Researcher: The binder covers a helical face of an SMI1/KNR4 family protein from Alphaproteobacteria, along with neighbouring strands and loops.

Target sequence: MELSTAFQVYSYGPPARPADIARLRQTYPAIPAGYLEVVGETTNLVLLWNRHGELRLWGPEQVMAMDQAYGVSAAIPGAMPYGDNGGGQLLVHGRGTAGLATYLVETGSLFLDEDAPFIAPSLEKLLRSGQGADVVFQSDAVPEDEINPPRFEEGQYR

Starting minibinder: GVETFYFEKGDYRYEVRIVKVSDDGYWVVVFRYSDKGVRSDYFKLNREEYLKLKRFLEKIHIPQ

How do they meet?

Modeller: The binder lays its strands across the target's helical surface from Glu61 to Tyr70, with strand 4 reaching target Arg56, Trp58 and Asp84. All structures and binding effects here are computed predictions that only experiments could confirm. Each mutant is built on and compared with the working design, the best so far.

Researcher: What happens with G1H and W27S?

Modeller: The modelled interface deteriorates sharply, and the binder has no reliable placement. Its loop residue Gly1 only grazes target Gln68, but Trp27, on strand 3, covers target Gln62, Ala65 and Met66 and hydrogen-bonds to Glu61. Serine cannot replace that broad ring, which is the likelier cause, though the swaps are not separated.

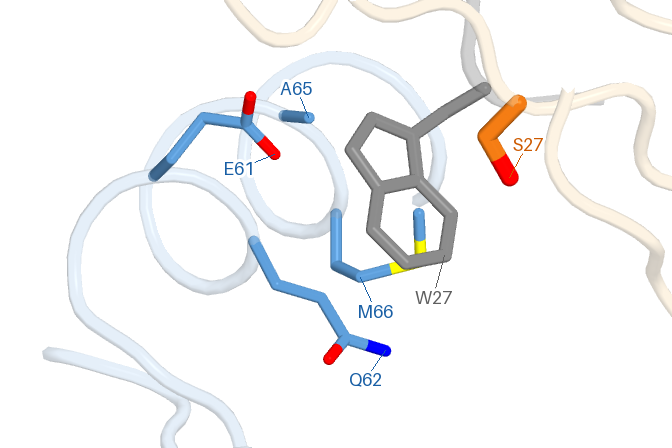
W27S is laid onto the earlier pose beside target Glu61, Gln62, Ala65 and Met66, with the old side chain gray, the new one orange and target residues blue. Dashes in these pictures mark polar contacts in a single prediction; some don't hold up in repeat predictions, and the text doesn't count them.

Researcher: And V29I with F31Y, both on strand 3?

Modeller: The modelled interface holds about level, so neither is kept. Binder Ile29 retains target Met66 but loses Ala69 and Tyr70. Binder Tyr31 still rests against target Tyr70, reaches Gly88, and hydrogen-bonds to Tyr70 and Thr107. Meanwhile, binder Ser40 and Tyr42 lose their bonds to target Tyr70 and Arg56, respectively, so gains and losses may cancel.

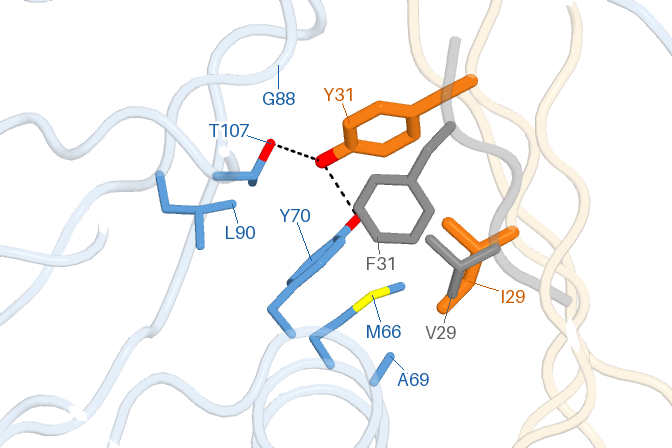
V29I and F31Y appear with target Met66, Ala69, Tyr70, Gly88 and Thr107.

Researcher: What about D24K with Y42V?

Modeller: This mutant underperforms badly in silico, with its placement uncertain. Binder Asp24 sits in a loop without steady target contact. Binder Tyr42, on strand 4, hydrogen-bonds to target Arg56, Trp58 and Asp84 and lies against Met66. Valine lacks both its reach and its hydroxyl, so I suspect that swap.

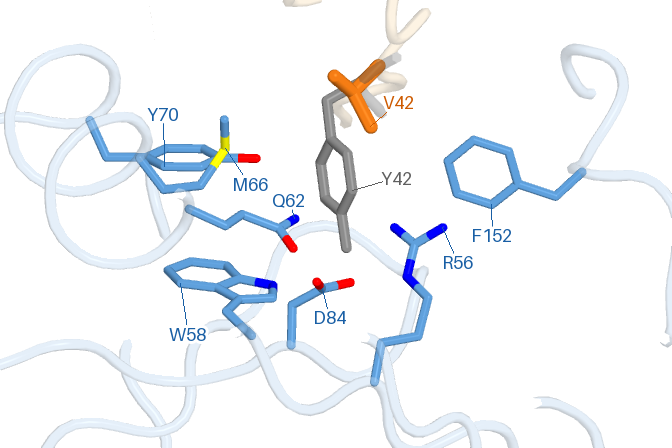
Y42V is laid onto the earlier pose among target Arg56, Trp58, Met66 and Asp84.

Researcher: How do V19T and D41E fare?

Modeller: The modelled interface deteriorates greatly, leaving no dependable arrangement. Binder Val19, on strand 2, sits against target Ala65, Gln68 and Ala69, where threonine would bring a hydroxyl to a largely nonpolar contact. Binder Asp41 forms a salt bridge with target Arg56, which the longer glutamate might misalign. Either could be responsible.

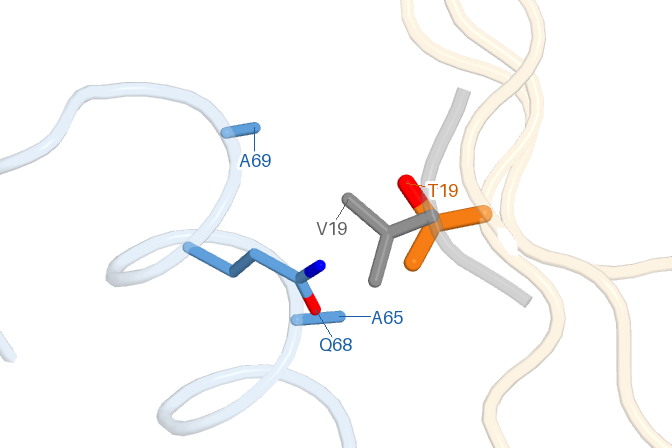
V19T is shown with target Ala65, Gln68 and Ala69.

Researcher: And V19L with V29A?

Modeller: That pair underperforms by a wide margin in silico, and cannot be placed reliably. Leucine may crowd the target helix, while alanine would shrink the surface that binder Val29 offers target Met66, Ala69 and Tyr70. Staying hydrophobic seems insufficient, although I cannot divide the blame.

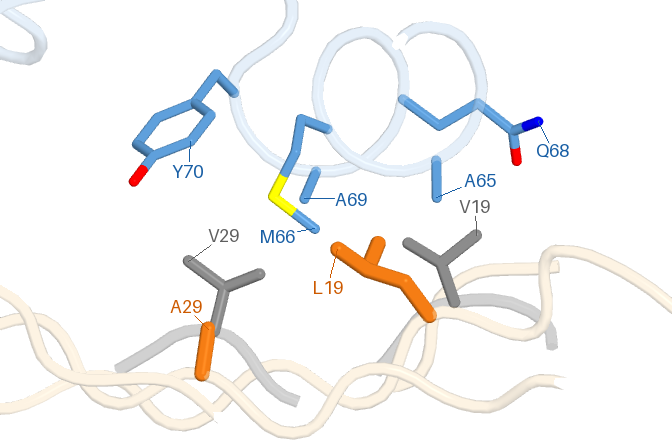
V19L and V29A are laid onto the earlier pose beside target Ala65, Met66, Gln68, Ala69 and Tyr70.

Researcher: What do D23V and Y42S do?

Modeller: The modelled interface deteriorates, and its geometry becomes uncertain. Binder Asp23 is a loop residue with no lasting target contact. Serine keeps a hydroxyl at position 42, but probably holds it too near the backbone to reach tyrosine's partners.

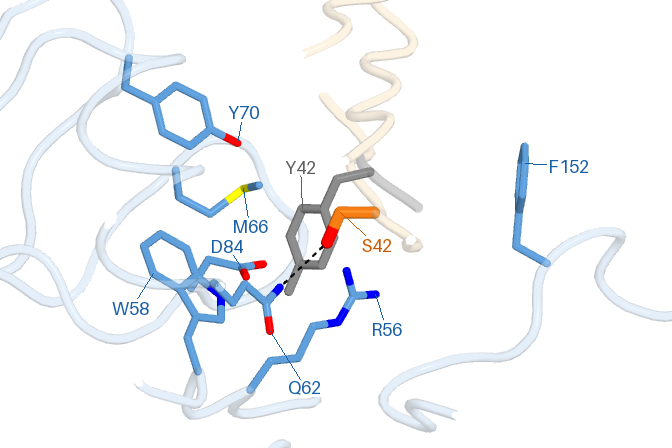
Y42S is drawn among target Arg56, Trp58, Met66 and Asp84.

Researcher: And V2A with Y42T?

Modeller: The mutant underperforms severely in silico, again without a trustworthy placement. Alanine trims binder Val2, a loop residue touching target Gln68, and threonine is another short replacement for Tyr42. The recurring losses implicate position 42, though each involves a second swap.

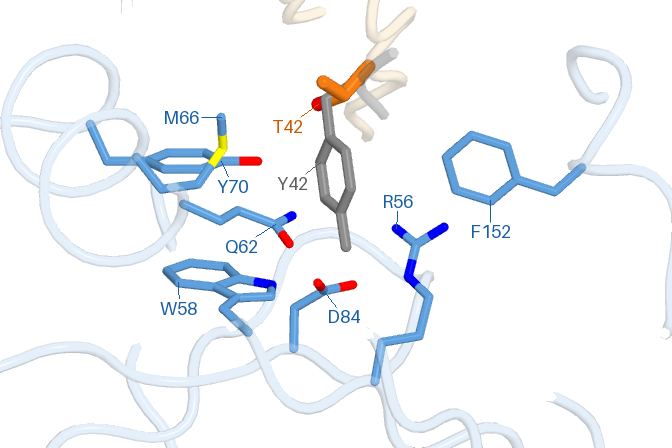
Y42T is laid onto the earlier pose near target Arg56, Trp58, Met66 and Asp84.

Researcher: What does R17A do alone?

Modeller: It underperforms in silico, with the binder's position unresolved. Binder Arg17, on strand 2, hydrogen-bonds to the backbone of target Ala69. Alanine's side chain cannot donate that bond, which may help locate the sheet on the helix.

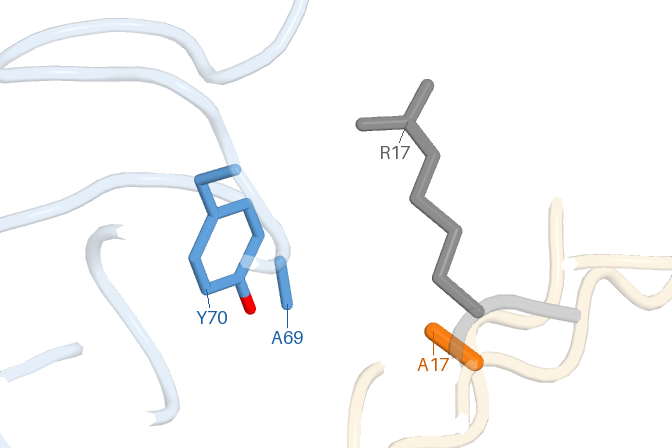
R17A appears beside target Ala69 and Tyr70.

Researcher: And Y42F?

Modeller: The modelled interface deteriorates, and no convincing arrangement emerges. Phenylalanine keeps the ring and removes only the hydroxyl. That suggests the polar site formed by target Arg56, Trp58 and Asp84 needs hydrogen bonding as well as bulk.

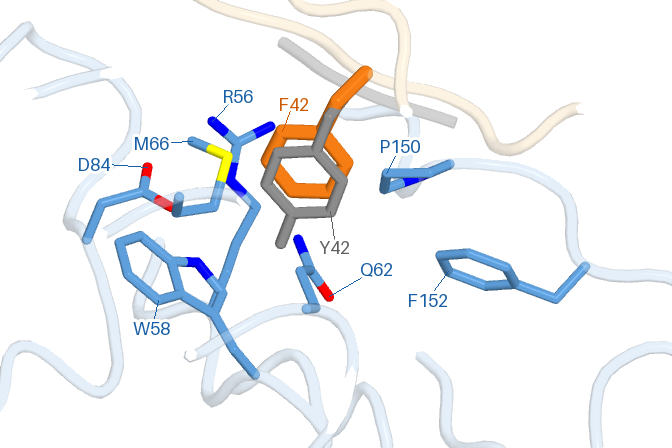
Y42F is shown with target Arg56, Trp58, Met66 and Asp84.

Researcher: What about F43L, next along strand 4?

Modeller: It underperforms heavily in silico, and its placement is doubtful. Binder Phe43 has no steady target contact, so the contacts do not explain this. Its ring may support the binder's own fold.

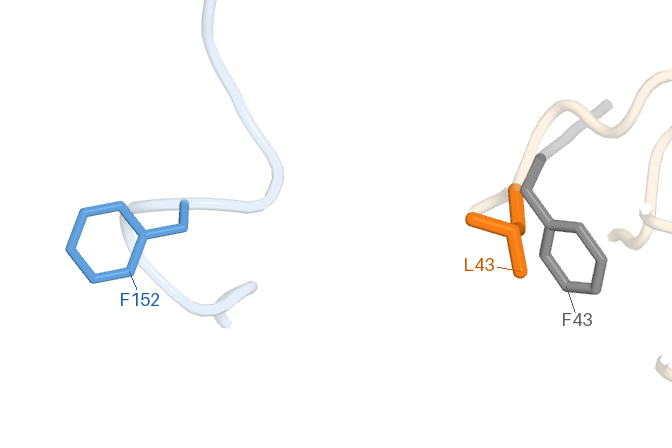
F43L is drawn with target Phe152.

Researcher: How does K36Y fare?

Modeller: The modelled interface improves, and this becomes the working design. Binder Lys36, in a loop, has no persistent target partner, and tyrosine only brushes target Ala141. So faint a contact does little to explain the gain.

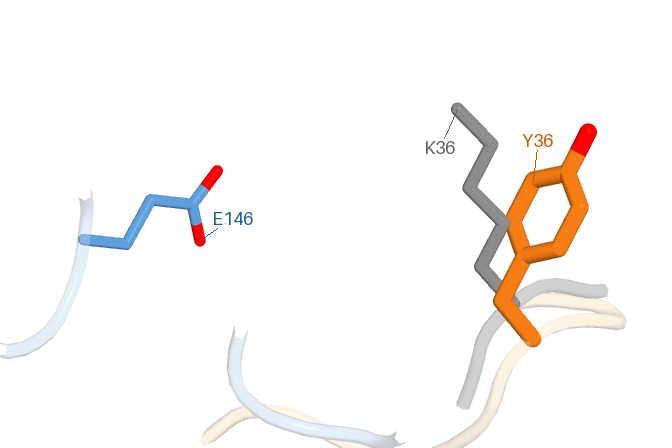
K36Y appears with target Glu146.

Researcher: What does F31L do on that background?

Modeller: It underperforms in silico. Leucine still meets target Tyr70, but the binder shifts. Despite some new contacts, its Val29 leaves target Ala69 and its Ser40 loses the hydrogen bond to target Tyr70. An aromatic ring may seat the sheet better, consistent with the earlier tolerance of tyrosine here.

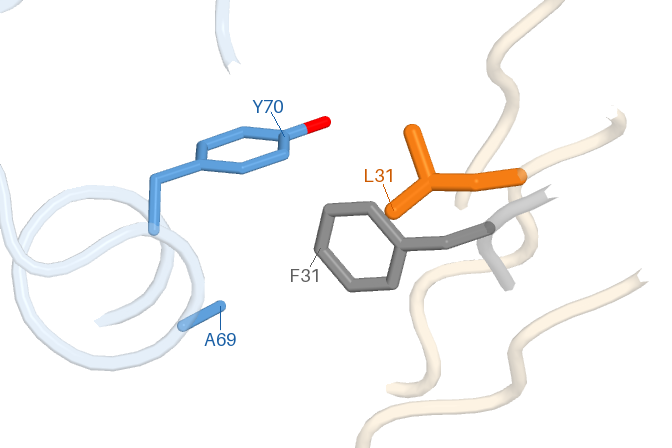
F31L is shown beside target Ala69 and Tyr70.

Researcher: And R17E?

Modeller: The modelled interface deteriorates sharply, with no reliable fit. Glutamate cannot donate arginine's hydrogen bond to the backbone of target Ala69, and its negative charge may be unwelcome near a carbonyl oxygen.

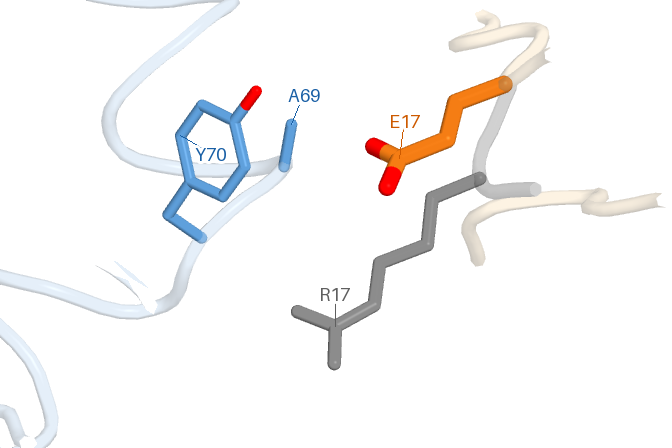
R17E is drawn beside target Ala69 and Tyr70.

Researcher: What comes of K44F, on strand 4?

Modeller: This mutant underperforms in silico. Binder Lys44 forms a salt bridge with target Glu61, whereas phenylalanine finds no steady partner. The swap apparently gives up a useful charge pair without gaining any packing.

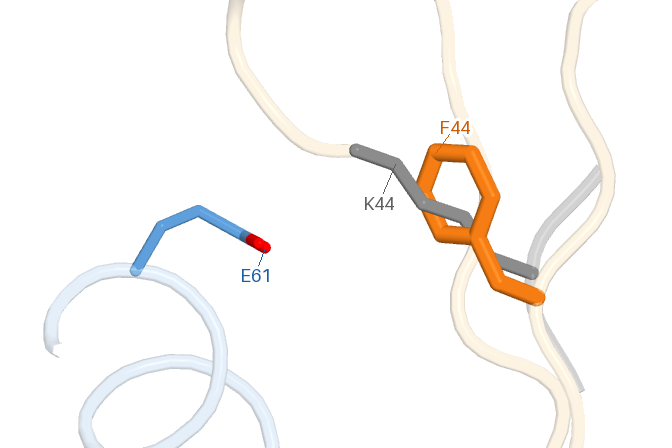
K44F appears with target Glu61.

Researcher: And V2T?

Modeller: The modelled interface deteriorates. Binder Val2 nestles against target Gln68, while threonine hydrogen-bonds to it instead. A polar group must give up bonds to water to make such a contact, so the exchange may be worth less than the original packing.

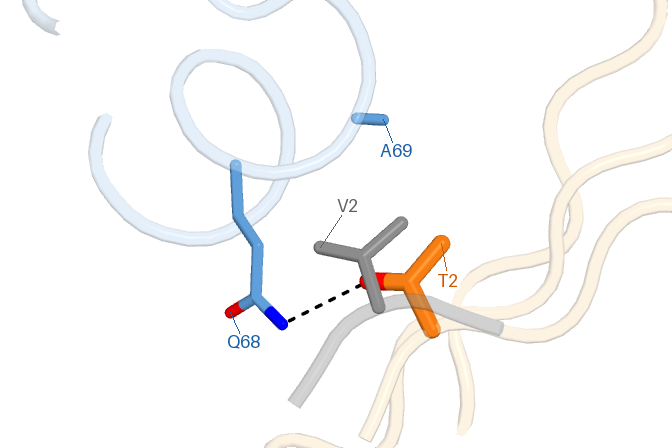
V2T is shown near target Gln68 and Ala69.

Researcher: What about R17Y together with K52E?

Modeller: The pair outperforms the working design in silico, and both swaps carry forward. Binder Tyr17 merely grazes target Ala69, losing the backbone bond. The binder shifts: its Phe31 reaches target Thr107, its Val29 leaves target Ala69, and its Ser40 trades target Tyr70 for backbone-mediated bonds to Arg56 and Gly86. Position 52, in the binder's helix, has no steady target contact before or after. This mutant alone cannot say which swap helps.

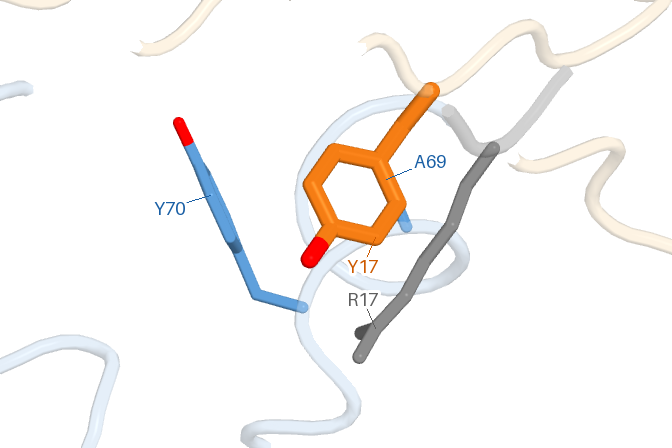
R17Y appears beside target Ala69 and Tyr70.

Researcher: How does R39M fare, on strand 4?

Modeller: The modelled interface is about as good as before, and the swap is not kept. Binder Arg39 forms a salt bridge with target Glu54 and contacts Gly86 and Pro149, but sits near the like charge of target Arg56. Methionine only skims Gly86, while a shift lets binder Tyr42 bond to target Trp58 and Asp84. Those bonds and reduced repulsion may offset the losses.

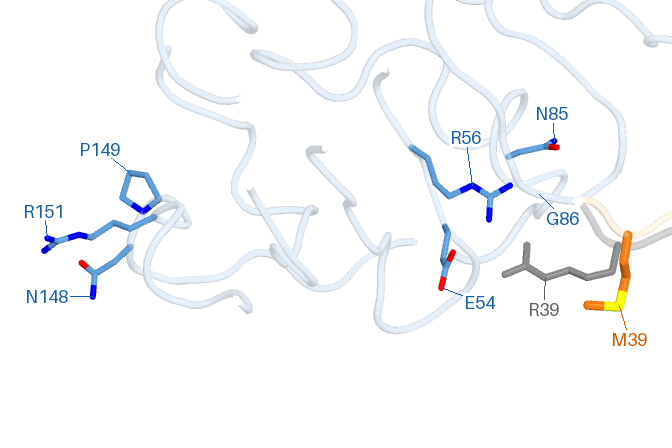
R39M is drawn with target Glu54, Arg56, Gly86 and Pro149.

Researcher: And Y17R?

Modeller: The modelled interface improves, giving a new working design. Binder Arg17 regains the backbone of target Ala69. As the binder shifts, its Val29 returns to Ala69, its Ser40 bonds to target Tyr70, and its Tyr42 to target Trp58. Only K52E now distinguishes this from the K36Y design, so the paired mutant's gain probably comes from Glu52, for reasons the contacts do not reveal.

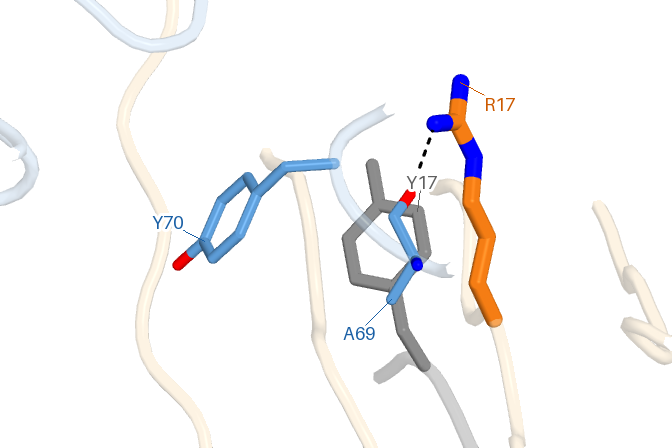
Y17R is shown with target Ala69 and Tyr70.

Researcher: What does V19A do?

Modeller: It underperforms greatly in silico. Alanine scarcely reaches target Ala65, Gln68 and Ala69, and binder Trp27 loses its bond to target Glu61. Valine seems to fill this spot closely, which also fits the paired mutants carrying threonine or leucine here.

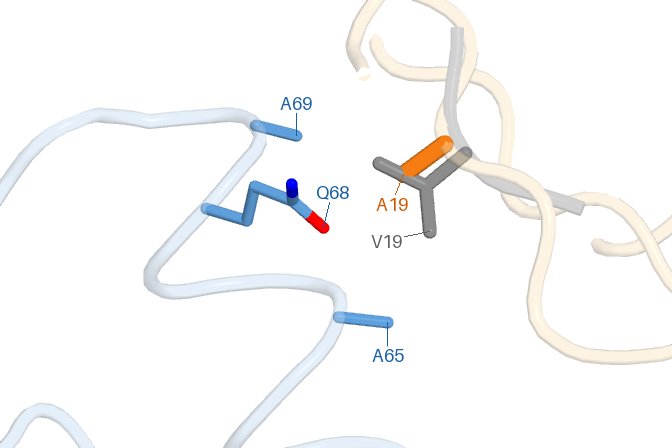
V19A appears beside target Ala65, Gln68 and Ala69.

Researcher: Which design comes out best overall?

Modeller: The one carrying K36Y and K52E, with Arg17 restored. It far outperforms the start in silico, and its interface is confidently predicted.

Final sequence: GVETFYFEKGDYRYEVRIVKVSDDGYWVVVFRYSDYGVRSDYFKLNREEYLELKRFLEKIHIPQ

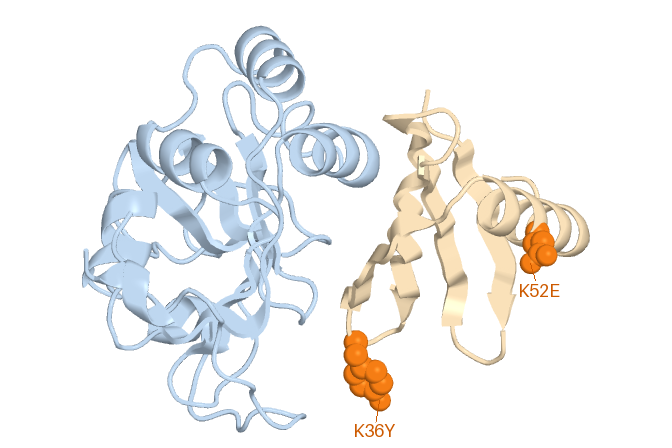
The whole final complex shows the target in pale blue and the binder in pale orange, with the K36Y and K52E side chains as orange spheres.

Researcher: So what does this target want from a binder?

Modeller: The predictions favor closely fitted nonpolar side chains over the target helix: binder Val19 against Ala65 and Ala69, an aromatic ring at binder position 31 against Tyr70, and binder Val2 beside Gln68. Binder Trp27 and Val29 cover target Met66, though their evidence comes from paired swaps.

Around that patch, they favor polar groups with the reach to meet their partners. Binder Tyr42 offers its ring and hydroxyl to target Arg56, Trp58 and Asp84, binder Arg17 bonds to the target backbone at Ala69, and binder Lys44 pairs with target Glu61. Binder Asp41 pairs with target Arg56, although its contribution is not isolated. Binder Phe43, Tyr36 and Glu52 are also favored despite little direct contact.

The predictions argue against shrinking the central side chains, removing the hydroxyl at 42, putting a negative charge at 17, or assuming that a new hydrogen bond will repay lost packing.